Designing a minibinder against a Pseudanabaena nucleotidyl transferase

The target is an AbiEii/AbiGii toxin family nucleotidyl transferase from Pseudanabaena.

Target sequence: MQRQTISTILRNASVFDIKKWREVSLSNQPSNQNLPDSESVRRLFEMIKLQKIGDYLLVGGIAMLNYIEGRNTEDIDLVFDEGQISRVDGLEVISKDQDFCRAQFENIQIDLLLTNNKVFKYVLKNCSSRTSYADATDIAIASPVGLIILKLYALPSLYRQGQFDRATLYESDITQLLRKYPVTITEVLKPLKPPVLLGSDLEEVKNIFLDIQSRINKERDRFSKFQ

Starting binder: DDEDLIERLARLLLKILRKAGLIDDEFSDSSELVADRMARYIIRQIKSNKENPEDVAEEVLRNFADSLDPDRRRRRRRRRWWYLL

Computed backbone of the complex, before any changes:
């Protein structure tokens, strides 16, 4: 087959199977449960406090809810020290690799971002705040800077894997945080410099942040129009 | 200049994906954002990789369609930390 222009190739939908897509869409419908069971969450953080575990950070969708509205999530995501996992009674490890551990606590899924990874360690050390959640107090939570770093760090892989719906969600999260909090490109790129992100991945993250900032600035200018 | 190209490409992608049933019209705001992100990514890949533009666009569309496979999605979510944030 001869090569075609981009516009011609993009009009050729024959490479897509609409029946397969429809099956995927139905199976991936969001859960009607918007939040994890609050009693289980309270007991989890009570156990963490009882064991005097200080090297953790609440991240992900629950952490986003501390700063923005309307985020749906069913999982608890924590930056967590690998060596502390066994100290949490009732935490059952389902799977684990060098950067990540999926676990279960009672009826909730706990996803652990392990501090073996340099970015997760940086966010734990430099990007923490305190909050209350599910009747638990004095919970370590990622700051807006920390949340933006983690989502930017994920974006090149999401794009490369074709996960544009999730990439859109993460860029929306970053956009909402940048509307409310003064976060600079310098502070978010600091932990992402080589060798963490190389070459085109670092440039992609840079461009994504700047594109989001530009769109926010354009939104702010719309009230200056004259008719 | 790039913004005009991105906008035109995003509109084209949105029409193609809707006709192919790859984007749910009931969630049109998210569909427009997905098309915009896809267009921006295609343009970035063309500029940085010096590959044939048609090959880049085909790979991106194929990867998007593959990402909708529920078995691949479930496995990726369980084994890749970047799906969890």
């Amino acid at each position: 087959m001869q090569r075609q222009t981009i516009s011609t190739i993009l009009r050729n939908a024959s490479v897509f199977d609409i029946k397969k897509w429809r099956e995927v869409s139905l199976s991936n419908q969001p859960s009607n449960q918007n939040l994890p069971d609050s009693e289980s969450v309270r007991r989890l953080f009570e156990m963490i406090k009882l064991q005097k575990i200080g090297d953790y950070l609440l991240v992900g969708g629950i952490a986003m809810l501390n700063y923005i509205e309307g985020r749906n999530t069913e999982d608890i995501d924590l930056v967590f020290d690998e060596g502390q996992i066994s100290r949490v009674d009732g935490l059952e490890v389902i799977s684990k690799d060098q950067d990540f551990c999926r676990a279960q606590f009672e009826n909730i899924q706990i996803d652990l971002l392990l501090t073996n990874n340099k970015v997760f360690k940086y966010v734990l050390k430099n990007c923490s705040s305190r909050t209350s959640y599910a009747d638990a107090t004095d919970i370590a939570i990622a700051s807006p800077v920390g949340l933006i770093i983690l989502k930017l760090y994920a974006l090149p892989s999401l794009y490369r894997q074709g996960q544009f719906d999730r990439a859109t969600l993460y860029e929306s999260d970053i956009t909402q945080l940048l509307r409310k909090y003064p976060v600079t490109i310098t502070e978010v790129l600091k932990p992402l410099k080589p060798p963490v992100l190389l070459g085109s991945d670092l440039e992609e993250v840079k461009n994504i942040f700047l594109d989001i900032q530009s769109r926010i600035n354009k939104e702010r200018d719309r009230f200056s129009k004259f008719q | 200049d790039d913004e005009d190209l991105i906008e035109r490409l995003a509109r084209l992608l949105l029409k193609i994906l809707r006709k192919a049933g790859l984007i749910d019209d009931e969630f049109s705001d998210s569909s427009e954002l997905v098309a915009d992100r896809m267009a921006r990514y295609i343009i970035r890949q063309i500029k940085s990789n010096k590959e044939n533009p048609e090959d880049v666009a085909e790979e991106v569309l194929r990867n998007f369609a593959d990402s909708l496979d529920p078995d691949r999605r479930r496995r990726r979510r369980r084994r890749r930390w970047w799906y969890l944030l």

All structures and binding effects here are computed, and none has been tested by experiment.

What happens when the binder receives P53D, P70N and L84V? Predicted binding is about the same, so the starting binder remains the working design. In the C-terminal tail, Val84 rests against the target's Phe100 and Asp111 as leucine did. Asp53 in helix 3 only grazes target Thr5, while Asn70 in helix 4 gives up proline's contact with target Val24.

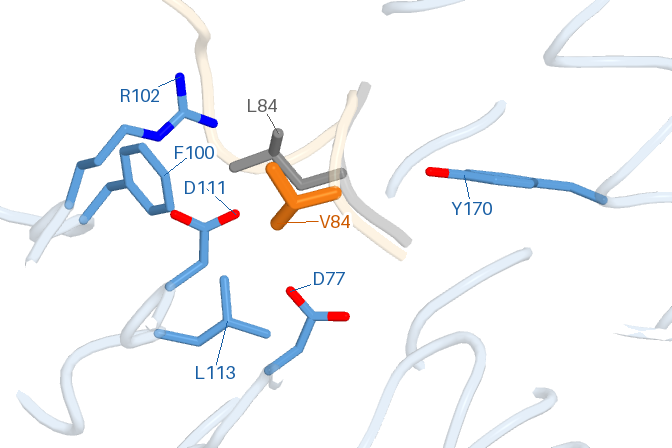
L84V near target Phe100 and Asp111, with the old side chain gray, the new one orange and target residues blue. Each close-up shows one of several predicted models, with close polar atoms joined by dashes; the discussion ignores those that don't recur across predictions.

How does a design with I23V, L33A and A57Q fare? It is a poorer predicted binder and is set aside. Leu33 in helix 2 lay against target Thr168, whereas Ile23 in a loop and Ala57 in helix 3 had no lasting partner. The new complex cannot be modeled reliably, so the cause stays unknown.

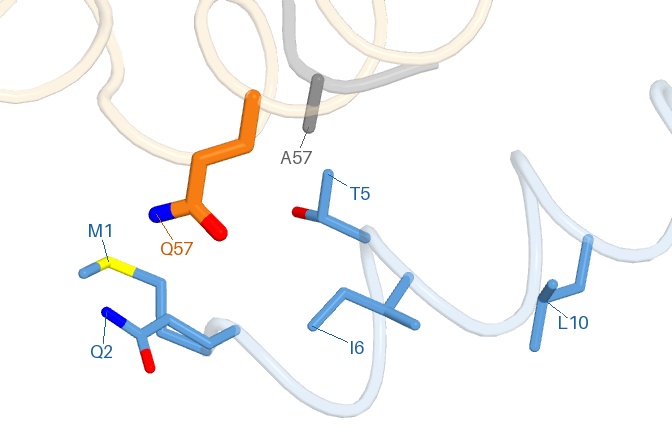
A57Q near target Thr5, Ile6 and Leu10.

What does L84S do on its own? It yields a better predicted binder, which becomes the working design. Ser84 keeps the tail's packing against target Phe100 and Asp111 and adds hydrogen bonds to Arg102 and Asp111. This charged site probably suits a small hydroxyl group, which can bond where leucine and valine cannot. The binder's Tyr83 also gains a hydrogen bond to target Gln161.

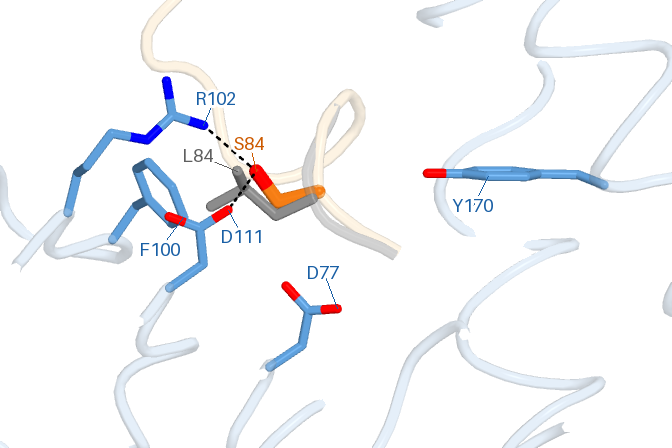
L84S near target Phe100, Arg102 and Asp111.

What follows from E54S and D66F in helix 3? The design is a comparable predicted binder, and neither replacement is kept. Both positions lacked steady contacts in the working design. Now Ser54 meets target Thr8 and Phe66 meets Trp21, but the binder also moves, and the added packing brings no evident gain.

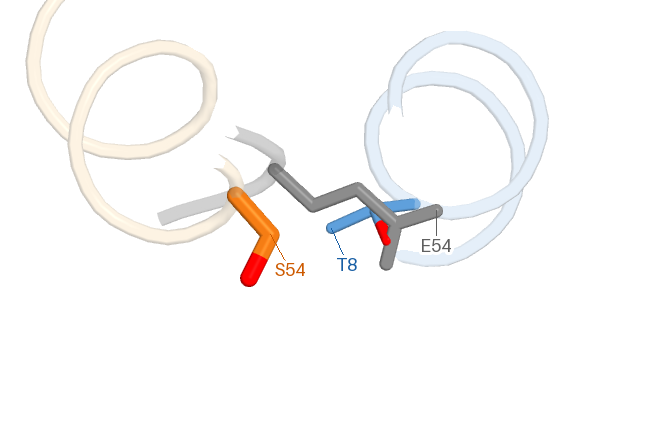
E54S near target Thr8, with the old binder overlaid on the new pose.

How do R40I, N63S and R72F affect the design? They make a poorer predicted binder and are dropped. Ile40 in helix 2 removes a positive charge near target Arg215 but finds no partner, and position 72 in helix 4 has none either way. In helix 3, the shorter Ser63 loses asparagine's hydrogen bond to the backbone of target Arg160. Helix 2 also loses packing against target Thr168 and Glu204. These losses may explain the decline, though no single replacement can be blamed.

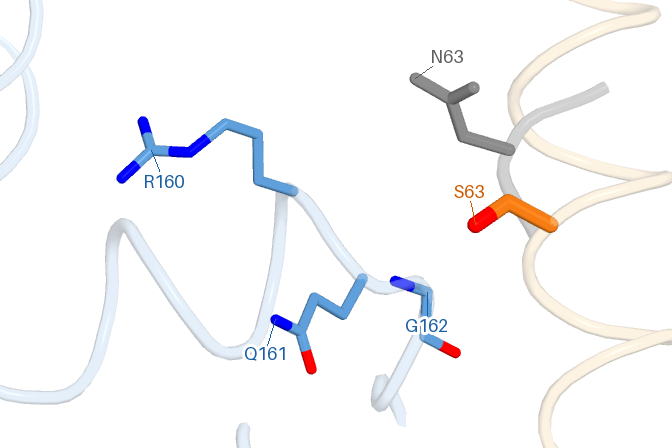
N63S near target Arg160, Gln161 and Gly162.

What is the effect of R11A in helix 1? Predicted binding is essentially unchanged, and the working design stands. Neither side chain holds a contact with the target. The binder settles differently, bringing its Arg76 against target Gln161, without a clear benefit.

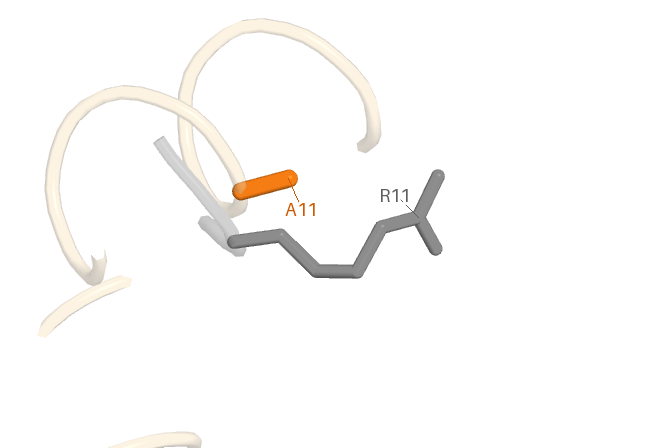
R11A, with no target residue close enough to draw.

What comes of combining K15R, I23R and F64Y? The result is a better predicted binder, and all three enter the working design. Arg23 reaches from its loop to form a salt bridge with target Asp165, which isoleucine could not do. In helix 3, Tyr64 preserves the aromatic packing on target Phe164 while its hydroxyl bonds to that same aspartate. Position 15 in helix 1 still has no partner. Pairing with Asp165 is the likely benefit, but the individual contributions are unresolved.

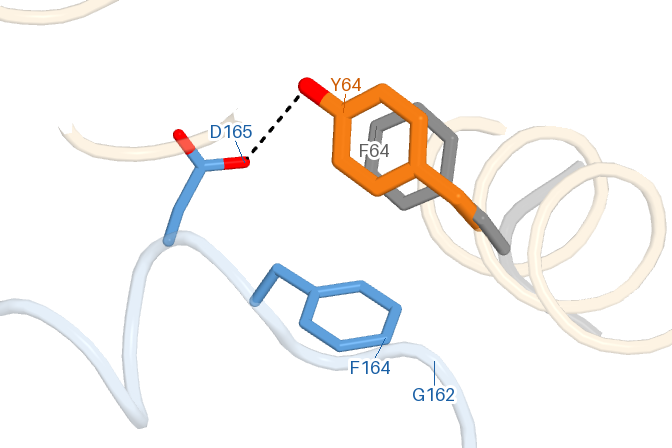
F64Y near target Phe164 and Asp165.

How does helix 2 respond to M38L and R40Q? This design is a much poorer predicted binder and is discarded. Met38 packed against target Phe164, and Arg40 sat near target Arg215. Branched leucine might fit less well than flexible methionine, or the arginine might be missed. Without a trustworthy model of the new complex, both ideas remain guesses.

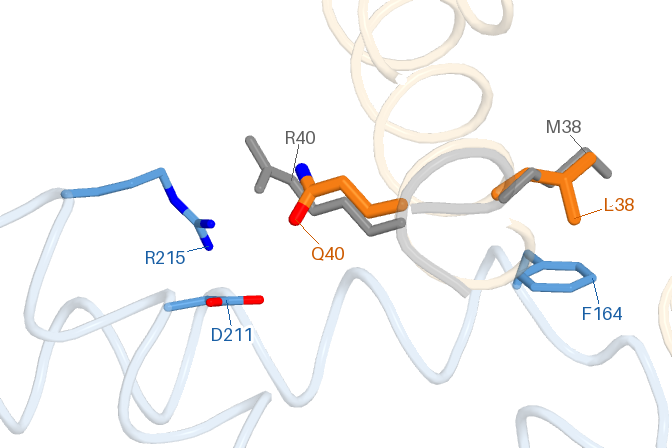
M38L and R40Q overlaid on the earlier pose, near target Phe164, Asp211 and Arg215.

What happens with R23T and S84W? A much poorer predicted binder results, so Arg23 and Ser84 stay. Thr23 loses the salt bridge to target Asp165, and the binder's Tyr64 loses its bond there too. Trp84 still touches target Phe100 but forfeits the hydrogen bonds to Arg102 and Asp111. The binder shifts, and its Arg77 and Trp82 lose contacts as well. Tryptophan may be too bulky here, although both polar sites change at once and either could account for the decline.

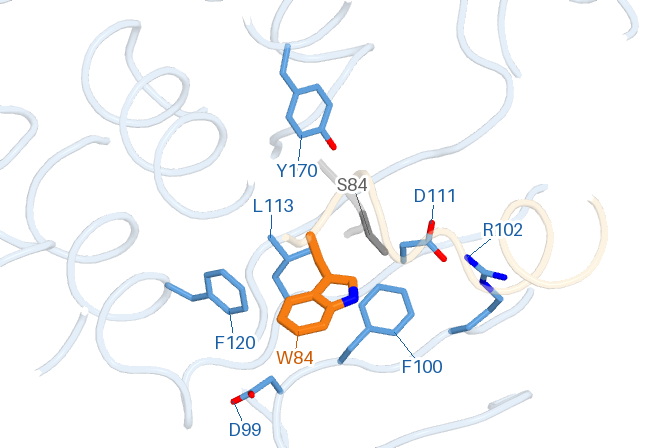
S84W near target Phe100, Arg102 and Asp111.

What do E32Y and R37V in helix 2 do? Together they give a better predicted binder, the new working design. Val37 keeps the packing against target Thr168 and Glu171, giving up a salt bridge with Glu171 but removing a positive charge near Arg215. Tyr32, like the glutamate before it, has no steady partner. As the binder repositions, its Val34 gains contact with target Thr168 and its Arg40 with Arg215, while Leu33 and Asn63 loosen their hold. Less repulsion and a different fit may outweigh the lost bridge, but neither replacement is tested alone.

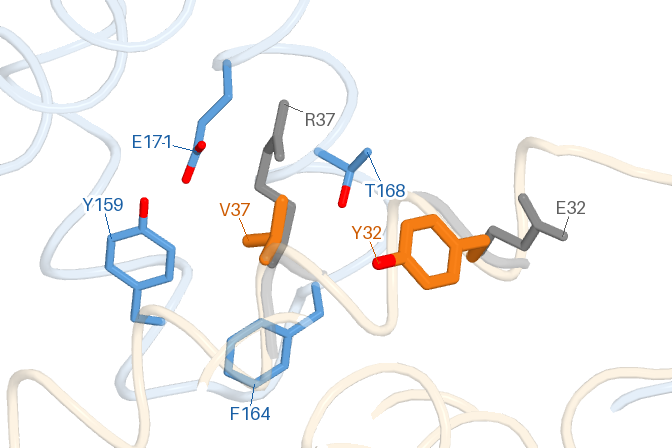
R37V and E32Y near target Thr168 and Glu171, with the old binder overlaid on the new pose.

How does the design fare with L33Q and V60A? It is a similar predicted binder, and neither is adopted. Position 33 only brushes target Thr168 with either side chain. In helix 3, the smaller Ala60 still reaches target Phe164. New hydrogen bonds from binder Gln45 to target Glu204 and from Asn63 to the Arg160 backbone bring no clear advantage.

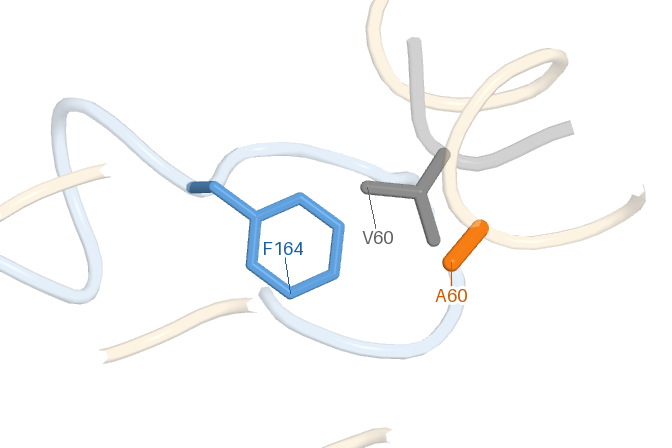
V60A near target Phe164.

What if L33Q comes with R78K? Predicted binding holds about level, leaving the working design as it is. Gln33 remains at the fringe of the interface, and Lys78 in helix 4, like arginine, only skims target Phe100 and Arg102. The binder moves and its Arg76 loses a hydrogen bond to the backbone of target Gln161, apparently at little cost.

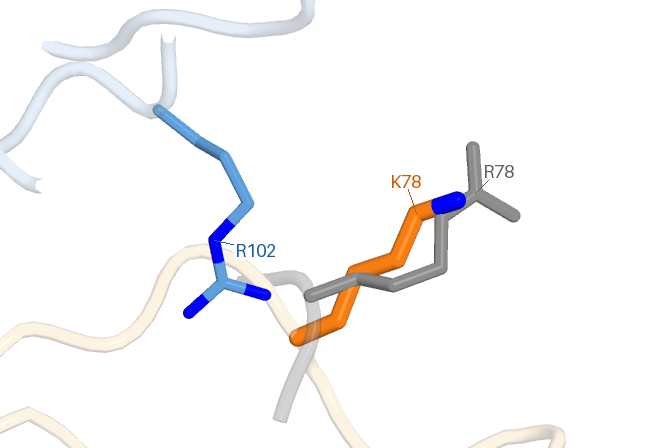
R78K near target Arg102.

What do E7A and R11A do in helix 1? They give a roughly equivalent predicted binder and are not retained. Neither position contacts the target steadily before or after, which may be why removing these opposite charges matters little despite a change in placement.

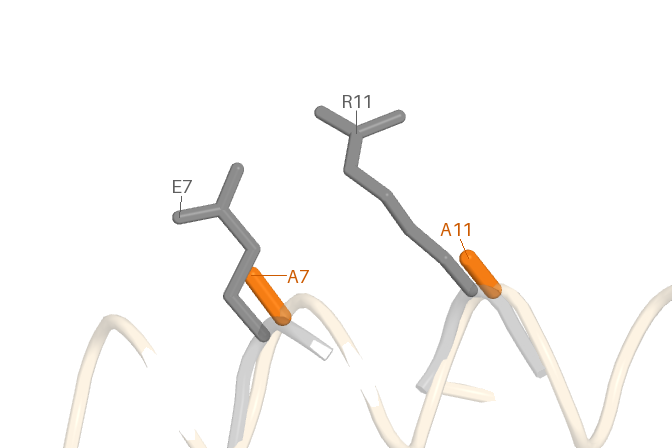
E7A and R11A, with no target residue close enough to draw.

How does R11A pair with L33Q? The design is neither a better nor a poorer predicted binder, so the working design stays. The binder shifts, but Ala11 remains without a partner and Gln33 just grazes target Thr168. Leucine's hydrophobic bulk seems dispensable at position 33 in this design.

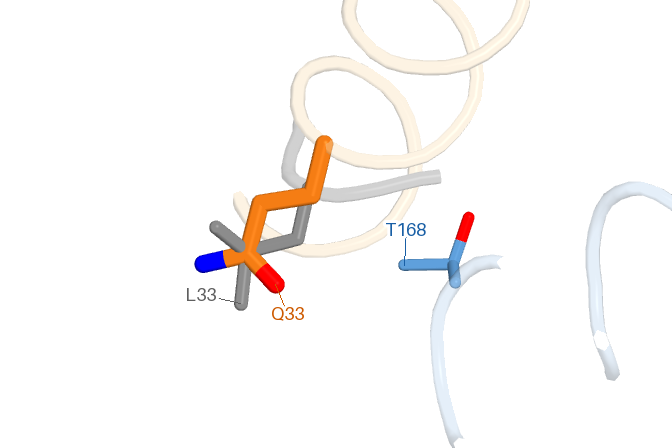
L33Q near target Thr168.

What is the effect of D29E in helix 2? Predicted binding hardly differs, and Asp29 is kept. Glutamate carries the same charge on a longer side chain, yet it too finds no steady partner, even as the binder adjusts its position.

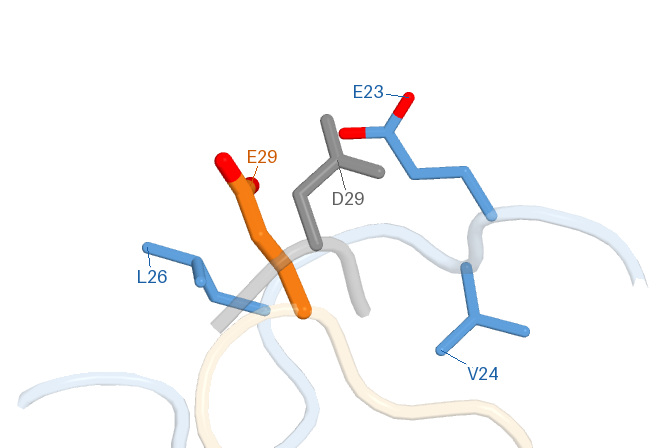
D29E near target Glu23, Val24 and Leu26.

What follows from R11A, R74G and R78K? This is a comparable predicted binder, and none is carried forward. Positions 11 and 74 lack steady contacts before and after. In the shifted complex, the backbone of Lys78 bonds to target Arg102, while the binder's Arg76 loses its bond to the Gln161 backbone. These changes around helix 4 may offset each other.

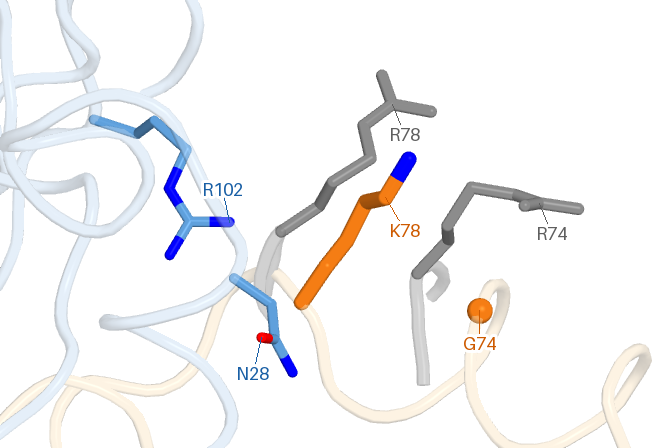
R78K and R74G near target Arg102 and Asn28.

What does R40L do alone? It makes a poorer predicted binder, so Arg40 stays. In the working design, this helix 2 arginine forms a salt bridge with target Asp211 and packs against Arg215 despite their like charges. Leucine keeps neither contact, and the binder moves, again losing the bond from its Arg76 to the target Gln161 backbone. Arginine's reach and charge appear worth the repulsion, consistent with the declines in the designs carrying Ile40 or Gln40.

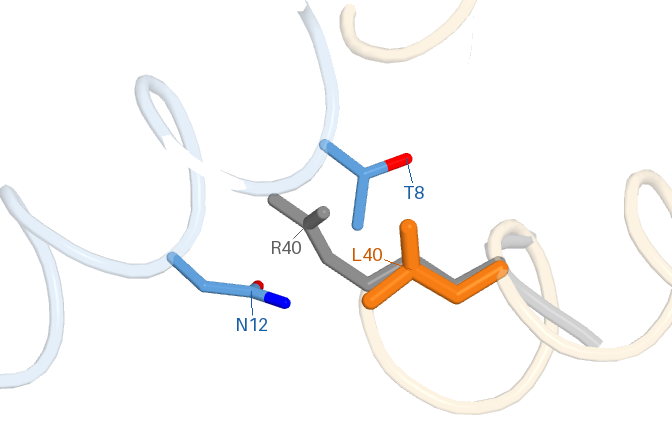
R40L near target Thr8 and Asn12, with the old binder overlaid on the new pose.

How does helix 3 take E58L, N63Q and A65P? The design is a poorer predicted binder and is set aside. Leu58 gains packing on target Phe16, the longer Gln63 bonds to the backbone of target Arg160 and Gly162, and Pro65 touches target Trp21 as alanine did. These contacts do not explain the decline. Proline may strain the helix, since it lacks the backbone hydrogen needed for helical bonding, but its effect is not isolated.

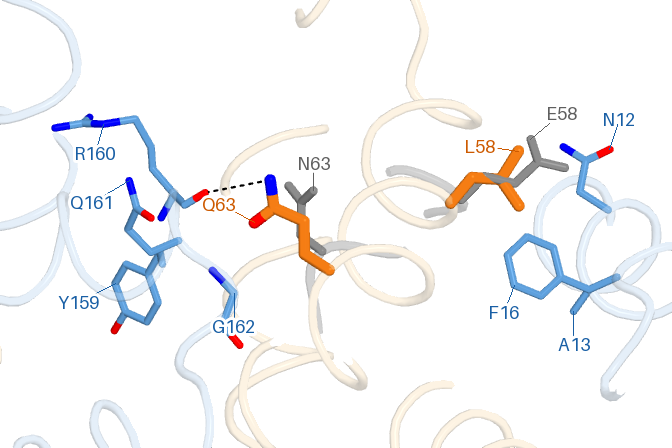
N63Q and E58L near target Arg160, Gly162 and Phe16.

The best design overall carries K15R, I23R, E32Y, R37V, F64Y and L84S. It is a much better predicted binder than the starting design, and its interface is modeled with confidence.

Final binder: DDEDLIERLARLLLRILRKAGLRDDEFSDSSYLVADVMARYIIRQIKSNKENPEDVAEEVLRNYADSLDPDRRRRRRRRRWWYSL

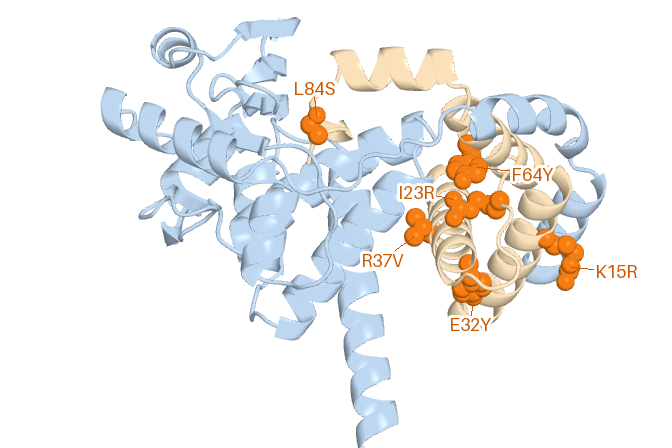
The final complex, with the target pale blue, the binder pale orange and side chains that differ from the start as orange spheres.

Against this target, the predictions favor a small hydrogen-bonding side chain at binder position 84, facing target Arg102 and Asp111. Around it, the binder's Trp81, Trp82, Tyr83 and Leu85 supply large aromatic or hydrophobic surfaces against target residues including Phe100, Ala154, Leu158 and Tyr170, though these four are never varied.

They also favor surrounding target Phe164 with the binder's Val34, Met38, Tyr41, Val60 and Tyr64, while Arg23 and the Tyr64 hydroxyl engage target Asp165. On helix 2, the favored arrangement has a compact valine at 37 beside Tyr32, and arginines at 40 and 44 to meet target Asp211 and Glu204.

The predictions argue against removing Arg40 and, less certainly because the replacements come in groups, against tryptophan at 84, threonine at 23, leucine at 38 and proline at 65. The replacements tried at binder positions 7, 11, 29, 74 and 78 offer little, and extra contacts alone do not ensure a better predicted binder.